# Edits to an antibody Fv against a bacterial SRPBCC domain-containing protein

Target, a bacterial SRPBCC domain-containing protein: MTDNALPVVSLNRMEVQAEYTIAAPPDRVWRALTEETQAWWGAPYKCCDDTVEISLELRGGGAMLEKGADGTHVVWGIISGFTPGSYLELEGSCGMAWPSFGNWSYMLSDNGNGGTILKFRHSALGLFKPEQQQNYGRGWDDLLGERLRNWCENGTRLGLGHEPEWARQQA

Starting Fv, numbered sequentially along each chain: VH: QVQLKESGPGLVAPSQSLSITCTVSGFPLKSRTMSWIRQPPGKGLEWLGVIEPLDEKAYNSAFLSRLSISKDNSKSQVFLKMNSLQTDDTAIYYCVRIDRKEGFVWGAGTTVTVSS VL: DVLMTQTPLSLPVSLGDQASISCRSSQSLLLMMGYNKLEWYLQKPGQSPQLLIYKASNRVSGVPDRFSGSGSGTDFTLKINRVEAEDLGLYYCFQSLLSPYTFGGGTKLEIK

Here is the predicted structure of the unmutated complex.
């Protein structure tokens, strides 16, 4: 019998960087990010079966919070910094189920044509699988590149039945 | 006591429409996720769609636009409507309350036979 | 659509045996949050299906610990450590990541 002592476990680093162009003014995008989270964030990117609230309390130390009908509370992250109208940063698990910690941020700037450039970053360290960077990238492309964008531009809520672009390409 | 009971037409002619009502009791429908799933004779399960508390709905796209799910929270009822029935729509239709921690609650199902 | 392929289609066992059922998906079921949107169901004859496992490895409350789920991404396994008579029936895997949500074809666990 070969005894295999627990190895020294390396932490994995994940980093997602993306940029999205949104045909709406920065003030509109800021309101969507900070006051209208529930309109563009939803299934399957949630922890509760019966989610009745997804919200953000805009203050230093305020939570991005998901509430379930059974009284469950899930903290996705805590605001670690913001500049009104242009910058929002959170620290937390962002829904990761394994011990990890990360930081994600939204930076808004005017694109010169009445629209917004959203620069996005999500960095995390933890014991997670190598493919999670691609999976987070795909998740952010759906949430920000499709759902947030359509909400800001058209007032259209893309939700549970929405098939993200990357999934259609693999069909 | 949590209960789900489907009530449907039994026999439907081809090209007609199906309406099934699921009456629930023992929990507030407003705050729960409900789904419709069917099982054709001798075949596996087929997901039809879902309705969630935040008014999110999703349907199996194989049914295109002929499928509709709705609810009336005050009557504790969930509805399935399906248009343009064909004989391969013959199945047991289940109303399901979703709960991954404590277990799903399934209705007993209602059999719909599509035949002339 | 995500194709869910179960093997074997029929699994004859003796009571007390270990049983193992495989499910393979045509696309990764790993959500960006690090867990898999993969479920296992048991349908006993004449009954509605019951959920056994969610997130690939989490047992539903009341499900005996002889049931275990494992796997990630596209390859998943349900194991029953010591099969009892009440475990016999039709097992399905199910993905709830990408619409339309889809079931596997089923595996019949039956006595030799």

All structures and outcomes here are computed predictions, and none has been tested experimentally.

## 1. Heavy-chain Arg32→Tyr and Val50→Ile

In the starting design, heavy-chain Arg32 formed a salt bridge with target Asp50, and heavy-chain Val50 rested against target Leu160. Changing them to tyrosine and isoleucine worsened predicted binding, so the starting design remained the running best.

Tyr32 only grazed Asp50, while Ile50 kept the Leu160 contact. Either the aromatic ring or the larger isoleucine may have fitted poorly, but the two were not separated.

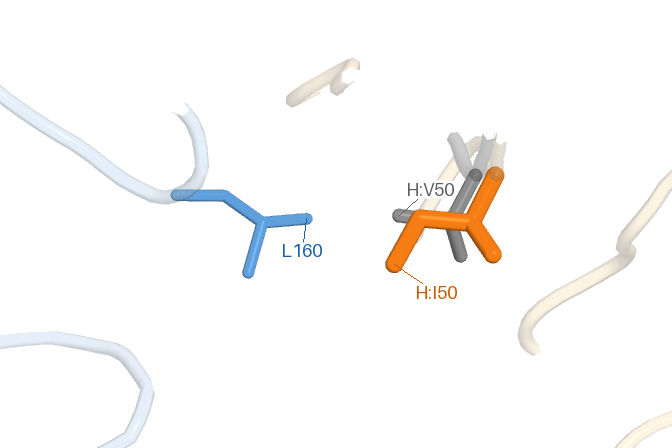
Heavy-chain Val50→Ile beside target Leu160, with the old side chain in gray, the new one in orange and the target in blue. Dashes in these pictures mark polar contacts in a single prediction; the text follows the consensus of the predictions, so the two can differ.

## 2. Heavy-chain Arg32→Lys

Lysine replaced heavy-chain Arg32, which both lay against target Asp50 and paired with its charge. All told, this mutant was predicted to bind about as well as the running best, and it was not kept.

Lys32 preserved the salt bridge without the packing, and heavy-chain Glu56 came away from target Leu160. Another flexible, positive side chain seemed an adequate substitute.

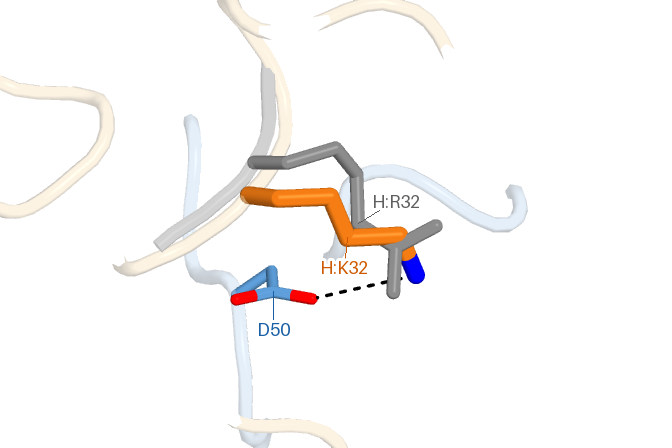
Heavy-chain Arg32→Lys beside target Asp50.

## 3. Heavy-chain Val50→Met and Glu56→Thr

Heavy-chain Val50 and Glu56 both touched target Leu160, and Glu56 also formed a salt bridge with target Arg157. The two edits probably impaired binding, according to the prediction, and were dropped.

The Fv shifted on the target. Met50 just reached target Ala43, while Thr56 lay against Gly42 and Ala43 and hydrogen-bonded to Arg157. Heavy-chain positions 50, 52 and 56 all stopped packing against Leu160. That loss and the missing salt bridge may have outweighed a new backbone hydrogen bond from heavy-chain Lys57 to Leu160.

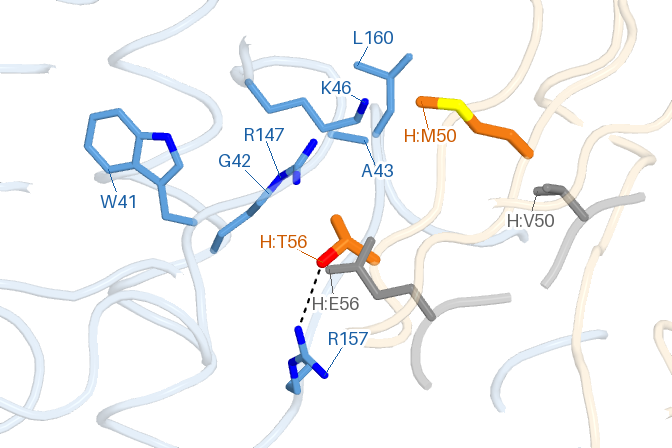
Heavy-chain Val50→Met and Glu56→Thr among target residues including Gly42, Ala43, Arg157 and Leu160.

## 4. Heavy-chain Ser31→Met and Pro53→Val

The binder was changed at heavy-chain Ser31, which skimmed target Asp50 and Ala69, and at heavy-chain Pro53, which sat against Asp50. What followed was an enhancement of predicted binding, and this mutant became the running best.

Met31 packed against Ala69 and Val53 kept the Asp50 contact, although some packing with target Gln38 and Arg157 was lost. The longer, nonpolar methionine plausibly covered surface that serine could hardly reach, but replacing the rigid proline may also have helped.

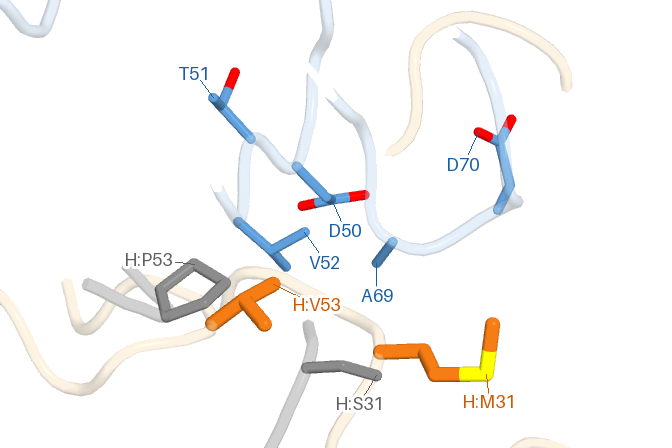
Heavy-chain Ser31→Met and Pro53→Val near target Asp50, Val52 and Ala69.

## 5. Heavy-chain Leu54→Tyr and light-chain Tyr101→Asn

Heavy-chain Leu54 leaned on target Val52, and light-chain Tyr101 lightly brushed target Leu160. Editing both made predicted binding much worse, and the running best stood.

Tyr54 made only marginal contact with target Gln38, and Asn101 had no lasting partner on the target. Since Tyr101 had contributed little direct contact, any harm from removing it may have been structural: this part of the light chain commonly helps seat the two variable domains together.

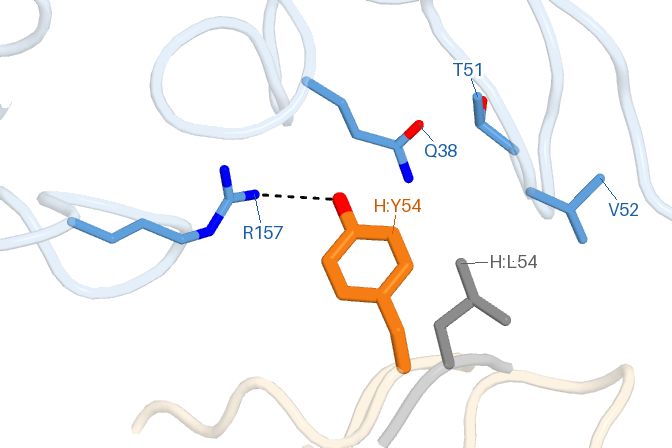
Heavy-chain Leu54→Tyr near target Gln38, Thr51, Val52 and Arg157.

## 6. Heavy-chain Met31→Leu and light-chain Ser99→Ile

Heavy-chain Met31 contacted target Ala69, and light-chain Ser99 contacted target Gly161. All told, the double mutant bound much like the running best in the prediction, and neither edit was carried forward.

Leu31 still covered Ala69, suggesting that either nonpolar side chain could serve there. Ile99 touched both Gly161 and target Leu160, with no evident net benefit.

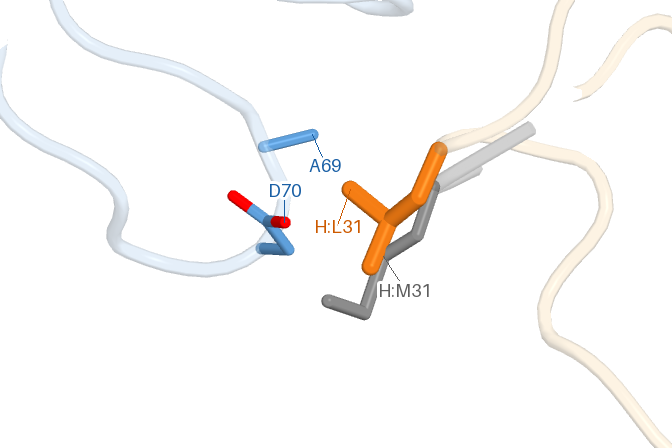
Heavy-chain Met31→Leu beside target Ala69 and Asp70.

## 7. Heavy-chain Thr33→Tyr and light-chain Tyr101→Met

Heavy-chain Thr33 hydrogen-bonded to target Asp50 through both backbone and side chain, while light-chain Tyr101 lay at the edge of target Leu160. The edits were predicted to impair binding severely and were discarded.

The Fv could not be placed reliably, so its new contacts were unknown. A tyrosine may have been too large for threonine's close polar fit, and losing the light-chain ring may have added to the damage.

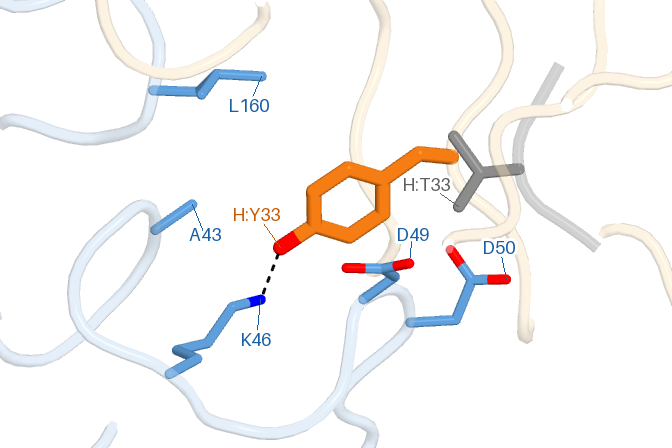
Heavy-chain Thr33→Tyr with target residues including Lys46, Asp49 and Asp50.

## 8. Heavy-chain Phe104→His

Histidine replaced heavy-chain Phe104, a CDR-H3 residue with no consistent target contact. What followed was stronger predicted binding, and the edit joined the running best.

His104 did not engage the target either. Elsewhere, heavy-chain Thr33 gained a hydrogen bond to the backbone of target Asp49, heavy-chain Leu54 met target Gln38, and light-chain Tyr35 met target Ala97. Some light-chain packing with target Asn135 and Trp76 disappeared. The benefit was presumably indirect, perhaps through a change in how the loops settled.

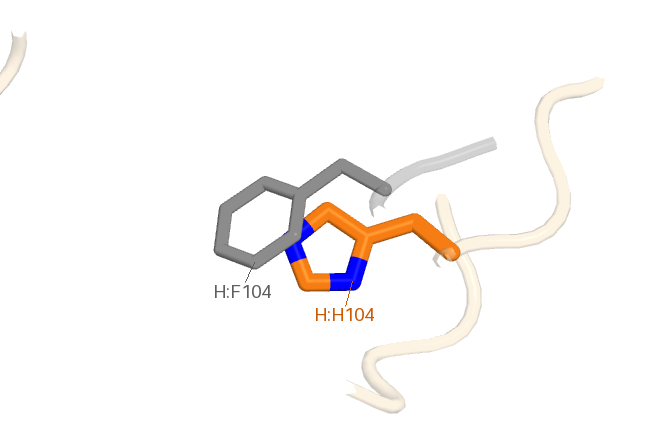
Heavy-chain Phe104→His, with no target residue near enough to be drawn.

## 9. Light-chain Leu31→Ile and Lys37→Leu

Light-chain Leu31 lay against target Pro44 and Tyr45, whereas light-chain Lys37 had no stable contact. On the computed evidence, the edits probably improved binding, and both entered the running best.

Ile31 only skimmed Pro44 and target Asn135, but Leu37 now packed against Pro44. Leucine suits the nonpolar face of a proline ring better than a charged lysine does, which could explain the gain, although neither edit was tried alone.

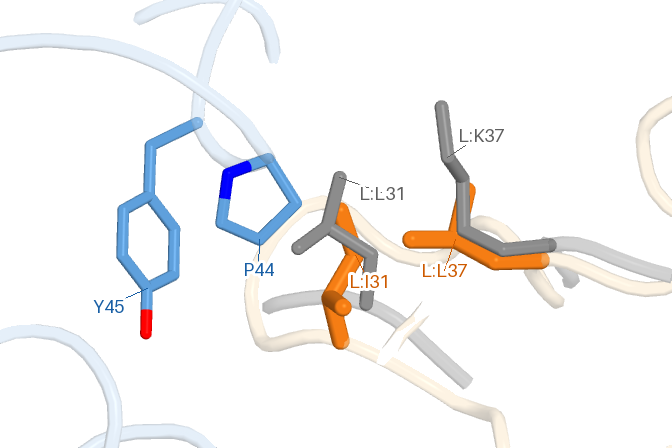
Light-chain Leu31→Ile and Lys37→Leu beside target Pro44 and Tyr45.

## 10. Light-chain Leu98→Tyr and Tyr101→His

Light-chain Leu98 nestled against target Pro164, Trp166 and Ala167, and light-chain Tyr101 grazed target Leu160. Replacing the pair worsened modelled binding, leaving the running best unchanged.

Tyr98 retained only Ala167, and His101 made no steady contact. Light-chain CDR-L1 also lost packing with target Gln132, Trp140 and Met96. A flat ring may have matched the patch less well than leucine, though removing Tyr101 could equally have been responsible.

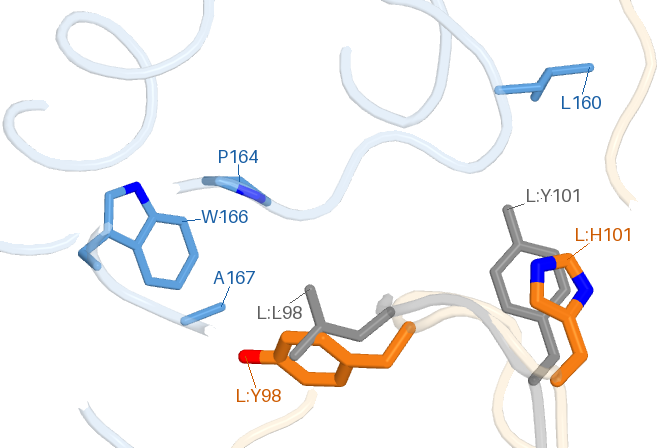
Light-chain Leu98→Tyr and Tyr101→His near target Leu160, Pro164, Trp166 and Ala167.

## 11. Heavy-chain Lys30→Ser and Arg32→Lys

Heavy-chain Lys30 had no regular partner on the target, while heavy-chain Arg32 held its salt bridge to target Asp50. All told, the mutant was expected to bind about the same, and it was set aside.

Ser30 likewise stayed clear, and this time Lys32 scarcely reached Asp50. Light-chain Ile31 gained a backbone hydrogen bond to target Gln132, while packing with target Trp140 and Met96 was lost. The salt bridge therefore seemed dispensable here.

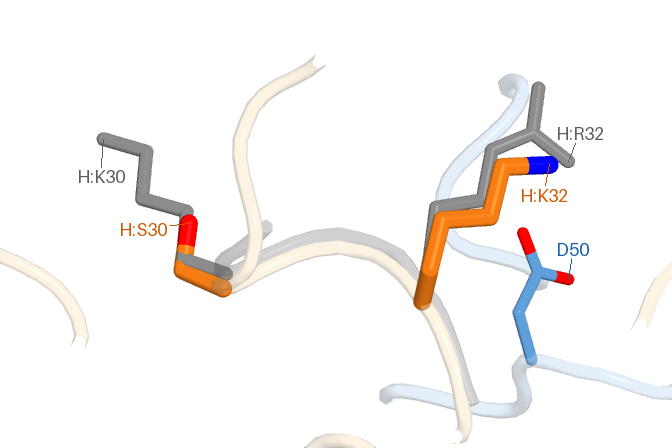
Heavy-chain Lys30→Ser and Arg32→Lys near target Asp50.

## 12. Light-chain Ile31→Arg and Met32→Val

Light-chain Ile31 touched target Pro44 and Asn135 only lightly, but light-chain Met32 reached among target Tyr45, Tyr136, Gly139 and Trp140. The edits were predicted to impair binding greatly, and neither was retained.

The Fv moved, with Arg31 forming a salt bridge to target Asp49 and Val32 merely brushing target Ala97. Heavy-chain Thr33 and Arg100 lost hydrogen bonds to Asp49. Valine was probably too short for the aromatic pocket, and arginine may have competed with the heavy chain for Asp49.

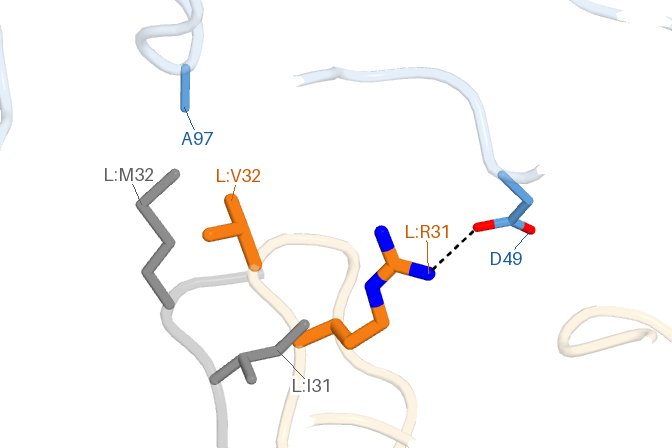
Light-chain Ile31→Arg and Met32→Val near target Asp49 and Ala97, with the old binder overlaid on the new pose.

## 13. Heavy-chain Ile98→Pro and light-chain Tyr101→Pro

Prolines replaced heavy-chain Ile98, which rested on target Asp49, and light-chain Tyr101, which just reached target Leu160. What followed was weaker predicted binding, so the running best was kept.

Neither proline held a target contact, and heavy-chain Thr33 lost its hydrogen bond to the Asp49 backbone. Proline restricts the backbone and lacks an amide hydrogen, so either edit could have distorted its loop.

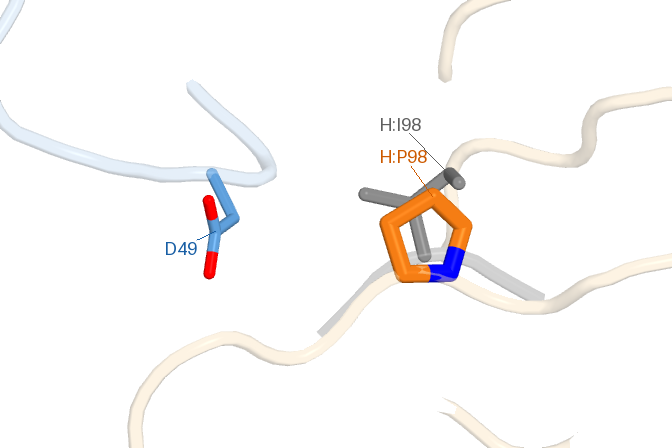
Heavy-chain Ile98→Pro beside target Asp49.

## 14. Heavy-chain Leu54→Tyr

Heavy-chain Leu54, still against target Val52, was now edited alone. Tyrosine left predicted binding about where it was and was not adopted.

Tyr54 packed against Val52 and hydrogen-bonded to its backbone, while heavy-chain Met31 traded target Ala69 for Val52. This tolerance pointed to light-chain Tyr101→Asn as the likelier problem in mutant 5, although the running best had changed in between.

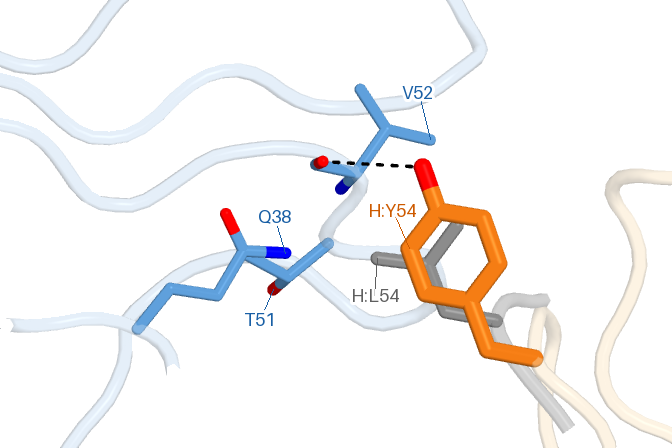
Heavy-chain Leu54→Tyr near target Gln38, Thr51 and Val52.

## 15. Light-chain Leu37→Lys and Ser99→Arg

Light-chain Leu37 covered target Pro44, and light-chain Ser99 sat against target Gly161. All told, the mutant was predicted to bind far more weakly, and it was rejected.

Lys37 lost Pro44, while Arg99 stayed on Gly161 and hydrogen-bonded to its backbone. Packing with target Trp140 and Met96 also went. The result agreed with mutant 9 in suggesting a preference for leucine at position 37, but the bulky, charged Arg99 may have shared the blame.

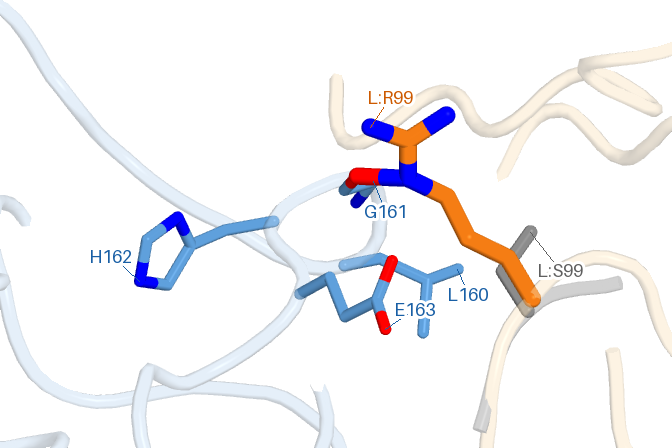
Light-chain Ser99→Arg near target Leu160, Gly161, His162 and Glu163.

## The best design and what the target favors

Mutant 9 was the best overall, with a confidently modelled interface and far better predicted binding than the start. It carried heavy-chain Ser31→Met, Pro53→Val and Phe104→His, with light-chain Leu31→Ile and Lys37→Leu.

Final Fv: VH: QVQLKESGPGLVAPSQSLSITCTVSGFPLKMRTMSWIRQPPGKGLEWLGVIEVLDEKAYNSAFLSRLSISKDNSKSQVFLKMNSLQTDDTAIYYCVRIDRKEGHVWGAGTTVTVSS VL: DVLMTQTPLSLPVSLGDQASISCRSSQSLLIMMGYNLLEWYLQKPGQSPQLLIYKASNRVSGVPDRFSGSGSGTDFTLKINRVEAEDLGLYYCFQSLLSPYTFGGGTKLEIK

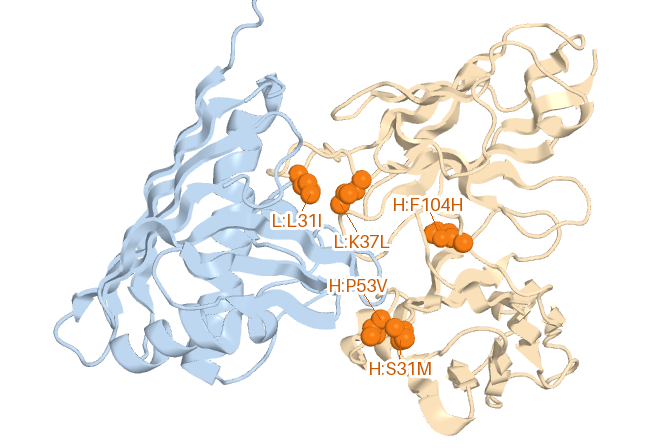
The final complex, with the target in pale blue, the binder in pale orange and the side chains that differ from the start as orange spheres.

On the heavy chain, the predictions favored polar and positive partners for target Asp49 and Asp50: a small hydrogen-bonding Thr33, Arg100, and arginine or lysine at 32. Heavy-chain Val50, Glu52 and Glu56 surrounded target Leu160, with the glutamates pairing with target Lys46 and Arg157. Methionine or leucine suited heavy-chain position 31, leucine or tyrosine suited 54, and histidine outperformed phenylalanine at 104.

On the light chain, they favored nonpolar side chains: a long Met32 in the target's aromatic pocket, Met33 against target Tyr45, Leu37 on target Pro44, and Leu98 beside target Trp166.

They disfavored every mutant that replaced light-chain Tyr101, despite its marginal contact. Other changes to avoid were tyrosine at heavy-chain 32 or 33 or light-chain 98, proline at heavy-chain 98, larger residues at heavy-chain 50, loss of heavy-chain Glu56, a shorter light-chain 32, and positive charge at light-chain 31, 37 or 99. These warnings all came from paired edits, so each individual preference remained an inference.